The starting design is a 72-residue minibinder that lays its third helix against a PIN domain-containing protein from Actinomycetes, with a loop near its N-terminus reaching toward the target's C-terminal residues.

Target sequence: MARTRSRLSAGTVVLDCEGLVKWCEADQRVTAFVREAQDNDFRVVVSAMTPIEAQDVRVRSDRLRWHLSRLKVEPVTEGISSRAVELLRDVRLHGHKYAIDAVVAATALCSVRPAVVLTSDEDDMSRLCGKAVQVVPV

Starting binder sequence: MRRRVKIRAEASEEVKRSVRKMRRLARLLEEGKITYEEFRRRLKEIVRKDPGAIPYYMRFVAEYAEVFREGR

In silico complex, binder last:
Amino acid sequence: MARTRSRLSAGTVVLDCEGLVKWCEADQRVTAFVREAQDNDFRVVVSAMTPIEAQDVRVRSDRLRWHLSRLKVEPVTEGISSRAVELLRDVRLHGHKYAIDAVVAATALCSVRPAVVLTSDEDDMSRLCGKAVQVVPV
Amino acid sequence: MRRRVKIRAEASEEVKRSVRKMRRLARLLEEGKITYEEFRRRLKEIVRKDPGAIPYYMRFVAEYAEVFREGR
């Protein structure tokens, strides 16, 4: 019973801030991607950092709340934080500038595979994720 | 300009073969030889046999939905 509940997904799609905002704006590419992910039993997630980054940028709070209720907000655990530090070190990026990207990458790397990140910053995200996670520009 | 779906160099040979099949189907869609719904259906058949290609399936469907879903 207990070992089947959280392990049923076929994979993970992680939205960074731009991915989440575009979904809220009903961007056709992102909306289709999320729909197909859910239809294929992929879990759609964001880091808990992402709603903070997205607050009042281009999307009203009620719309953001509606979309967040339809995905998983992954906590930034000590394990995620430690992984993000390792990723930044490996590619020699400063944490002050790249902390959120590193946390998103770490979230994807710690998620059920195959894992995909939708992002507007393909280059930096690909460096952080390495070979294990597919990065899709949006 | 429509963004091409690239195969990652580290993808398995099985996934690479699946993506090549998806590319051929995308060309048929572009040429008007199949509908978007038939395109989507055939892509789903490929990933049922090769689940590792599901992320590419999602990319193809998303990329082509913008232009072809209602136009075909």
């Amino acid at each position: 019973m207990a070992r089947t509940r959280s392990r049923l997904s076929a994979g993970t799609v992680v939205l960074d801030c731009e991915g989440l905002v575009k979904w809220c704006e009903a961007d056709q590419r992102v909306t289709a991607f999320v729909r197909e992910a859910q239809d294929n039993d992929f879990r759609v997630v964001v880091s808990a950092m992402t709603p903070i980054e997205a607050q009042d940028v281009r999307v009203r709070s009620d719309r953001l709340r509606w979309h967040l209720s339809r995905l998983k907000v992954e906590p930034v655990t000590e394990g995620i934080s430690s992984r993000a530090v390792e990723l930044l070190r490996d590619v020699r990026l400063h944490g002050h500038k790249y902390a959120i990207d590193a946390v998103v990458a770490a979230t994807a790397l710690c998620s059920v595979r195959p894992a995909v990140v939708l992002t507007s910053d393909e280059d930096d995200m690909s460096r952080l994720c390495g070979k294990a996670v597919q990065v899709v520009p949006v | 300009m429509r963004r091409r779906v690239k195969i990652r160099a580290e993808a398995s040979e099985e996934v690479k073969r699946s993506v090549r099949k998806m590319r051929r189907l995308a060309r048929l869609l572009e040429e008007g030889k199949i509908t978007y719904e038939e395109f989507r259906r055939r892509l789903k058949e490929i990933v049922r046999k090769d689940p590792g290609a599901i992320p590419y399936y999602m990319r193809f469907v998303a990329e082509y939905a913008e232009v072809f879903r209602e136009g075909r």

All structures and binding outcomes described here are computed rather than measured. Binder residues Met58, Val61 and Ala62 face a target helix carrying Arg29, Ala32, Phe33, Glu36 and Ala37. Binder Pro55 rests on the target's Phe42, Pro114 and Val116, while binder Tyr56 and Arg59 meet Gln134 on a target strand. From the binder's loop, Arg3 reaches target Pro137, and Arg8 and Glu10 approach target Lys131. Each trial makes one edit to the template, meaning the best design so far, and is judged against it.

The first trial puts histidine in place of Ala62, which appears highly unfavorable to predicted binding. The alanine fits against the target's Arg29, Ala32 and Phe33, whereas the histidine variant yields no reliable model of the complex. A plausible inference is that the two helices approach too closely here to admit a ring.

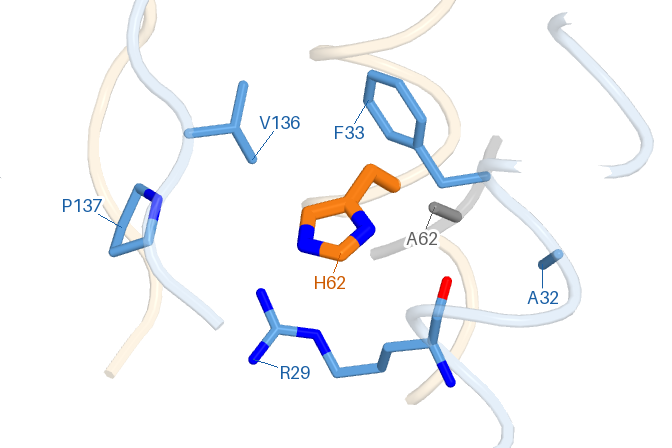
Histidine (orange) in place of Ala62 (gray), with target residues including Arg29, Ala32 and Phe33 in blue. Here and below, any dashes link polar atoms that lie close in one sampled model; the description keeps to bonds found in a majority of the models.

Threonine in place of Tyr56 renders the binder less sticky toward the target in the prediction. The tyrosine lies against target Gln134, which the shorter threonine hardly reaches. Binder Arg8 also loses its packing against Gln134, and binder Glu10 its contact with target Lys131, suggesting that the large side chain helps seat the neighboring loop.

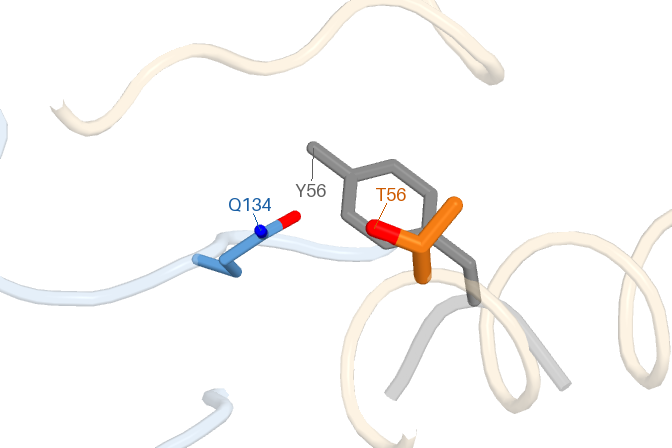
Threonine in place of Tyr56, beside target Gln134.

With lysine in place of Ala62, predicted binding falls steeply. The alanine's fit against target Arg29, Ala32 and Phe33 again gives way to a complex that cannot be modelled with confidence. Lysine would bring a positive charge near Arg29, but the similar result with histidine points to size as the common problem.

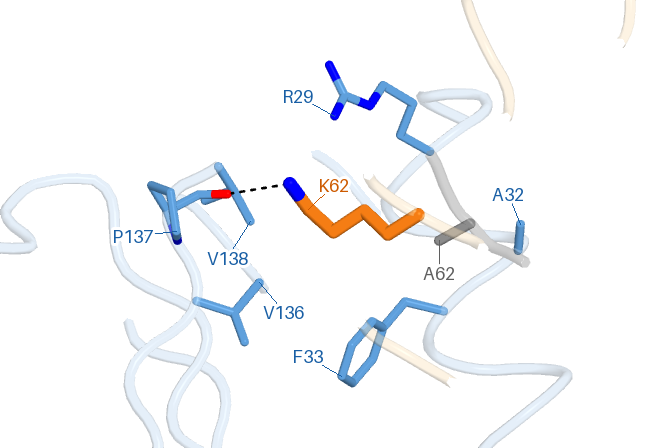
Lysine in place of Ala62, near target Arg29, Ala32 and Phe33.

Our model estimates that phenylalanine in place of Tyr56 leaves binding about unchanged. The new ring covers target Gln134 as the old one does. In the binder's loop, Ala9 takes over from Arg8 in packing against Gln134, and Glu10 gains a backbone hydrogen bond with target Lys131. The ring thus seems to matter more than the hydroxyl, and the template keeps its tyrosine.

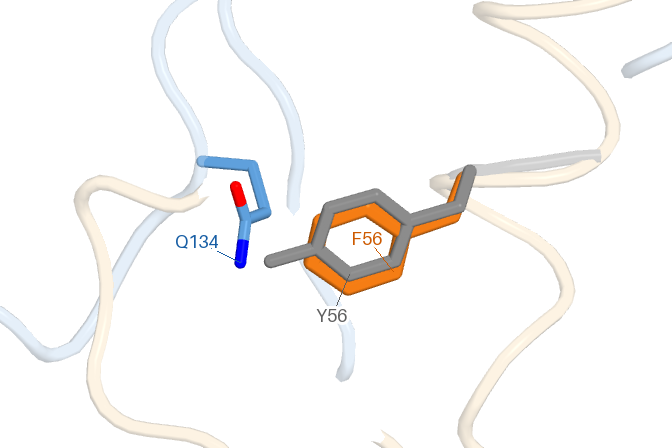
Phenylalanine in place of Tyr56, beside target Gln134.

The variant with methionine in place of Arg8 gains predicted affinity. Arginine donates hydrogen bonds to the target backbone at Gly130, Lys131 and Val133 and leans on Gln134. Methionine gives up those bonds and packs against Lys131 and Gln134. A flexible, uncharged side chain may suit this spot because it covers the hydrocarbon portions of these residues without bringing a positive charge close to the lysine. Met8 enters the template.

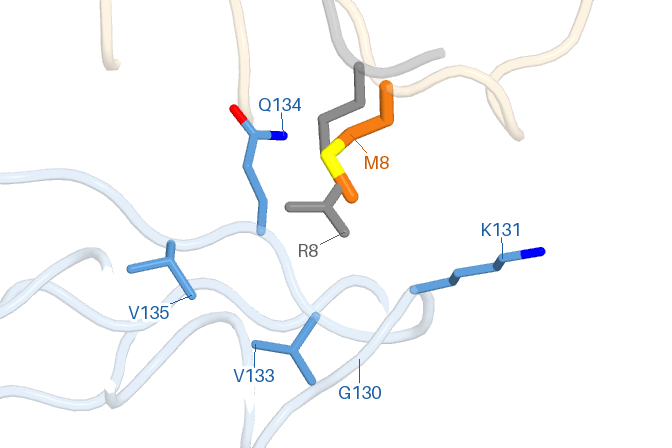
Methionine in place of Arg8, with target Gly130, Lys131, Val133 and Gln134.

It seems that arginine in place of Val61, when introduced into this template, is unfavorable to predicted binding. Valine touches both Ala32 and Glu36 of the target; arginine forms a salt bridge with Glu36 but leaves Ala32. Elsewhere, binder Arg59 and Glu66 pick up contacts with target Phe33 and Arg29, respectively, while binder Arg3 loses its hold on target Pro137. The new charge pair apparently does not repay the disturbed fit.

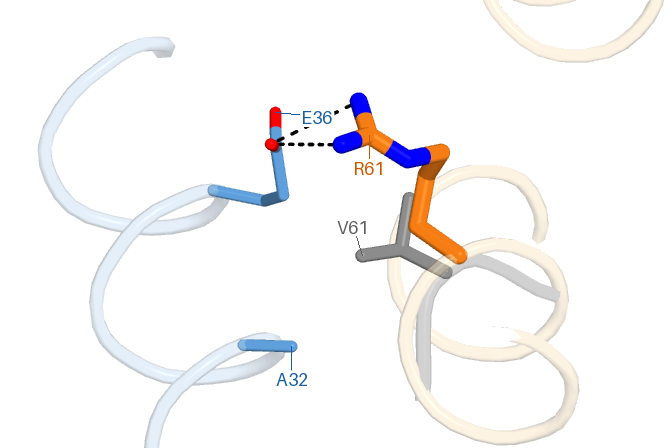
Arginine in place of Val61, facing target Ala32 and Glu36.

Tryptophan in place of Met58 makes the modelled binder far less sticky toward the target. Methionine occupies a largely hydrophobic site formed by target Val13, Phe33, Glu36, Ala37 and Phe42. With tryptophan, no dependable binding arrangement emerges. Its rigid double ring is probably more than the site can hold.

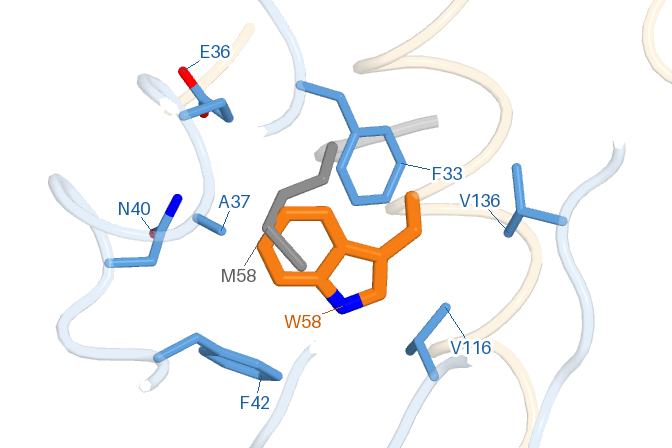
Tryptophan in place of Met58, among target Phe33, Glu36, Ala37 and Phe42.

With tyrosine in place of Glu10, computed binding falls. The glutamate packs against target Lys131 and pairs with its charge, whereas tyrosine retains only the packing. Binder Arg40 gains a salt bridge with target Glu36, but binder Arg3, Met8 and Val61 lose packing against target Pro137, Lys131 and Ala32, respectively. These scattered losses suggest that the bulky ring shifts how the binder sits.

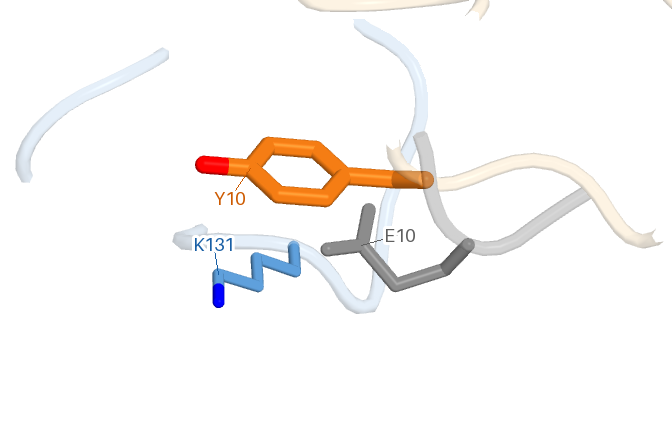
Tyrosine in place of Glu10, next to target Lys131.

Our model estimates that glutamine in place of Glu10 makes little difference to binding. The packing and salt bridge with target Lys131 are exchanged for a hydrogen bond to that residue's backbone. A neutral polar side chain of similar size evidently serves as well, so lost charge alone is unlikely to explain the tyrosine result. The template retains Glu10.

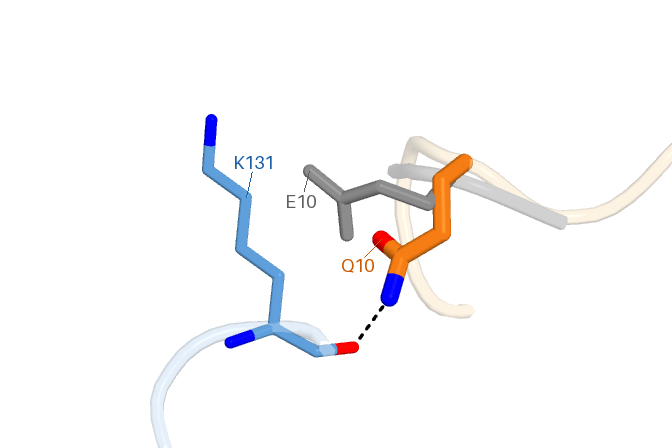
Glutamine in place of Glu10, next to target Lys131.

The variant with phenylalanine in place of Met58 is predicted to gain affinity. The ring preserves methionine's contacts with target Phe33, Glu36, Ala37 and Phe42, and reaches Asn40 instead of Val13. Binder Pro55 slips off target Phe42, and binder Phe68 loses a backbone hydrogen bond to target Arg35. A single ring likely fills the space beside the target's two phenylalanines well, without the excess bulk of tryptophan. Phe58 is carried forward alongside Met8.

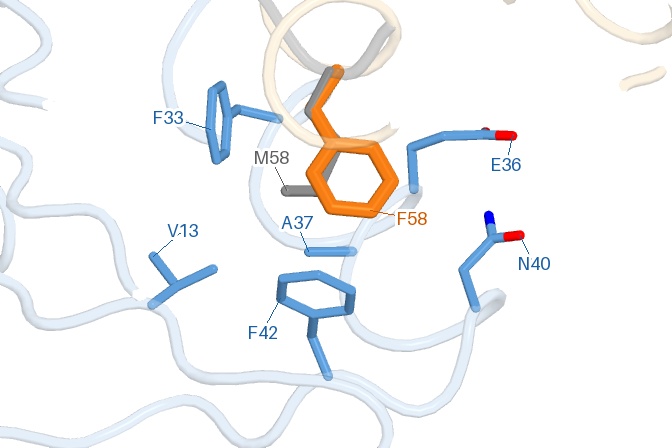
Phenylalanine in place of Met58, among target Val13, Phe33, Glu36, Ala37, Asn40 and Phe42.

Asparagine in place of Val61 appears unfavorable to binding in the modelled complex. It abandons valine's contacts with target Ala32 and Glu36 and touches Phe33 instead. Since arginine also fares worse here, a compact nonpolar side chain seems the better match for this part of the target helix.

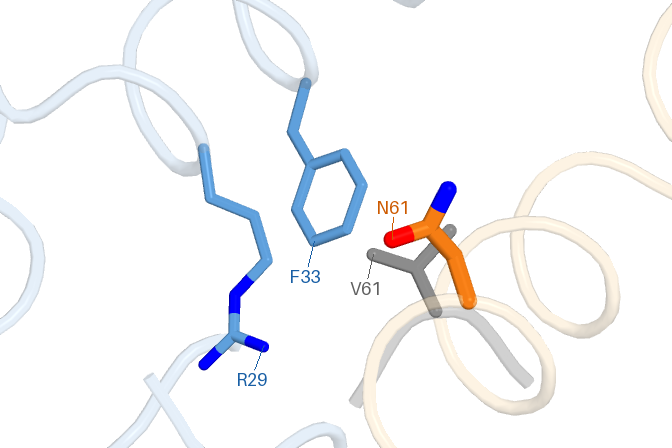
Asparagine in place of Val61, near target Arg29 and Phe33, with the old binder superimposed on the new pose.

Glutamate in place of Arg3 is predicted to render the binder less sticky. Although the arginine lies near the like charge of target Arg29, it packs against Arg29, Pro137 and Val138 and hydrogen-bonds to the backbone of Pro137. Glutamate only grazes Pro137, and binder Ile54 also loses contact with target Asn40. Arginine's reach and hydrogen bonding seem to outweigh any repulsion.

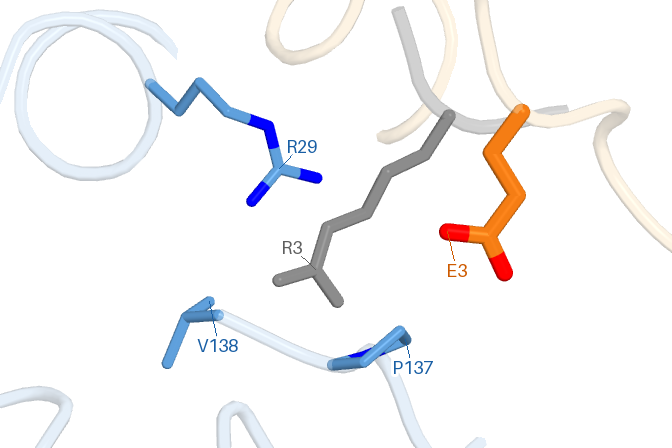
Glutamate in place of Arg3, with target Arg29, Pro137 and Val138.

With threonine in place of Pro55, predicted binding rises. In this template the proline touches target Pro114 and Val116. Threonine keeps both, restores the contact with Phe42 and adds a hydrogen bond to Gln134. Its small branched side chain, bearing both a methyl and a hydroxyl, appears well suited to a hydrophobic patch with a polar edge. Thr55 joins the template.

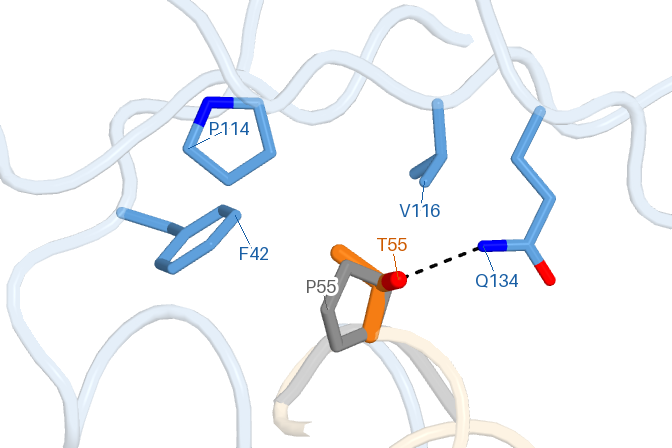
Threonine in place of Pro55, with target Phe42, Pro114, Val116 and Gln134.

Our model estimates that threonine in place of Tyr56, now tested beside Thr55, diminishes binding. Once more, the ring's packing against target Gln134 dwindles to a marginal contact. Binder Arg40 and Glu66 gain contacts with target Glu36 and Gln28, but binder Arg69 nears the like charge of target Arg35. Binder Arg3 also loses packing against target Arg29 and Pro137, and Met8 against target Lys131, reinforcing the inference that the ring helps position the loop.

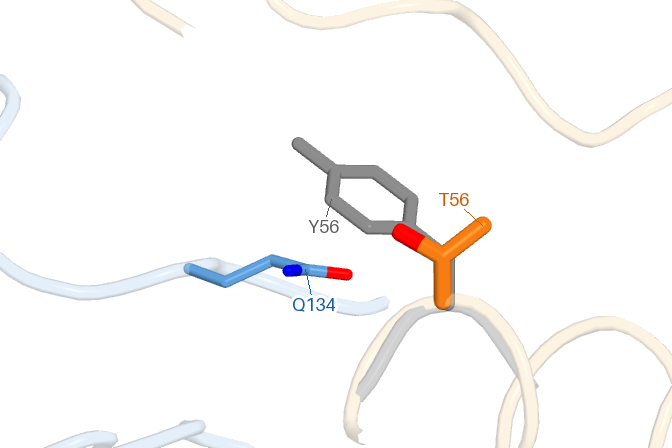
Threonine in place of Tyr56 in the updated template, beside target Gln134.

The variant with glutamine in place of Glu10 roughly keeps its predicted affinity in this template too. Here the glutamate simply packs against target Lys131, and glutamine does the same while adding a hydrogen bond to its backbone. The extra bond brings no clear benefit, and Glu10 stays.

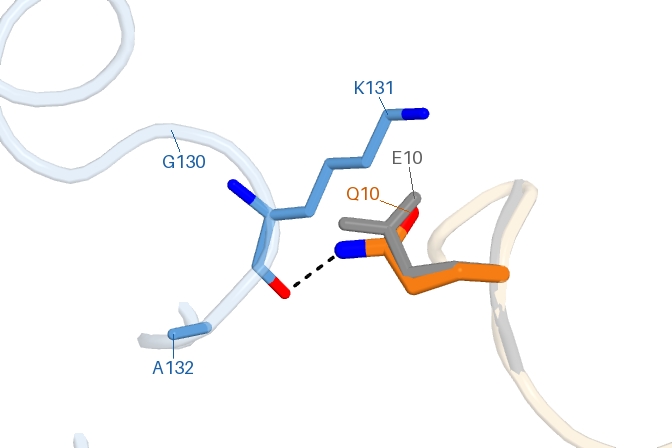
Glutamine in place of Glu10, alongside target Gly130, Lys131 and Ala132.

It seems that glycine in place of Arg69 is inconsequential for predicted binding. The arginine only brushes target Gln28, and the glycine only brushes target Arg35. Binder Val61 loses its contact with target Ala32 without evident cost. Position 69 appears peripheral to the interface, and the edit is not adopted.

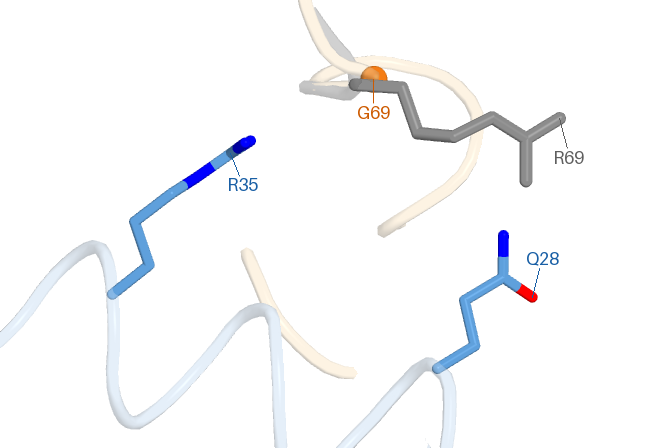
Glycine in place of Arg69, near target Gln28 and Arg35.

Glutamine in place of Thr55 leaves the binder less sticky in the prediction. It preserves the hydrogen bond to target Gln134 and the contact with Val116, but loses threonine's packing against Phe42 and Pro114. The hydrogen bond alone therefore seems insufficient, and threonine's advantage probably depends on its compact fit as well.

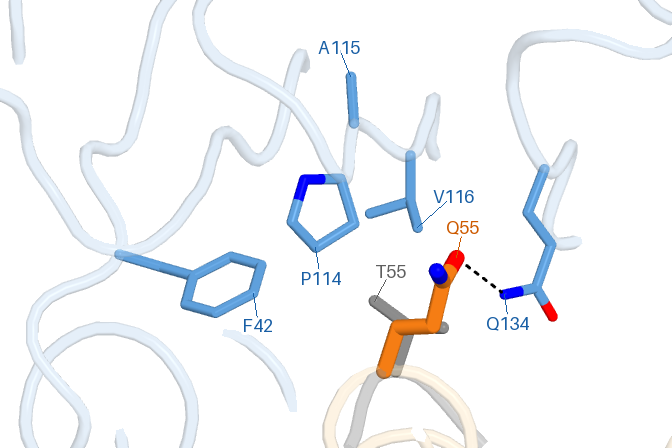
Glutamine in place of Thr55, with target Phe42, Pro114, Val116 and Gln134.

The best design overall carries methionine in place of Arg8, threonine in place of Pro55 and phenylalanine in place of Met58. It is predicted to bind far better than the starting design, through a confidently modelled interface.

Final binder sequence: MRRRVKIMAEASEEVKRSVRKMRRLARLLEEGKITYEEFRRRLKEIVRKDPGAITYYFRFVAEYAEVFREGR

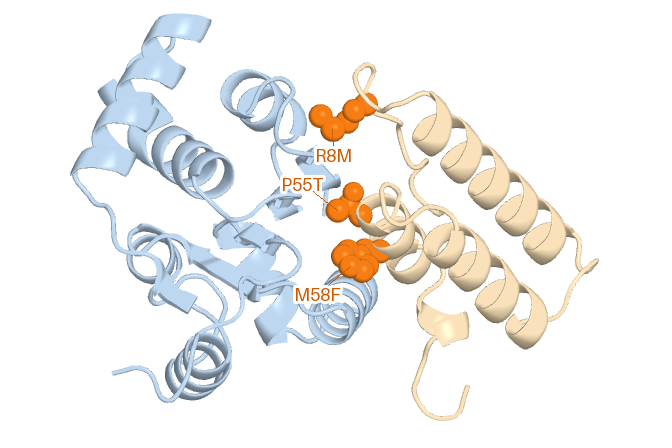
The final complex, with the target in pale blue, the binder in pale orange and the side chains that differ from the start as orange spheres.

Against this target, the predictions favor a closely fitted third helix. Binder position 58 does best with phenylalanine among the target's Phe33, Ala37 and Phe42, and position 55 with threonine, which packs against target Phe42, Pro114 and Val116 while hydrogen-bonding to Gln134. Position 56 calls for an aromatic ring over Gln134, either tyrosine or phenylalanine. Positions 61 and 62, pressed against the target helix, favor the small nonpolar valine and alanine. In the binder's loop, the predictions favor methionine at position 8 against target Lys131 and Gln134, and arginine at position 3 reaching target Pro137. Position 10 accepts glutamate or glutamine, and position 69 seems to contribute little.

The changes to avoid, above all, are histidine or lysine at position 62 and tryptophan at 58. The predictions also weigh against arginine or asparagine at 61, threonine at 56, glutamine at 55, tyrosine at 10 and glutamate at 3. On this surface they generally favor side chains sized to pack well over those that add a charge pair or polar group at the expense of fit.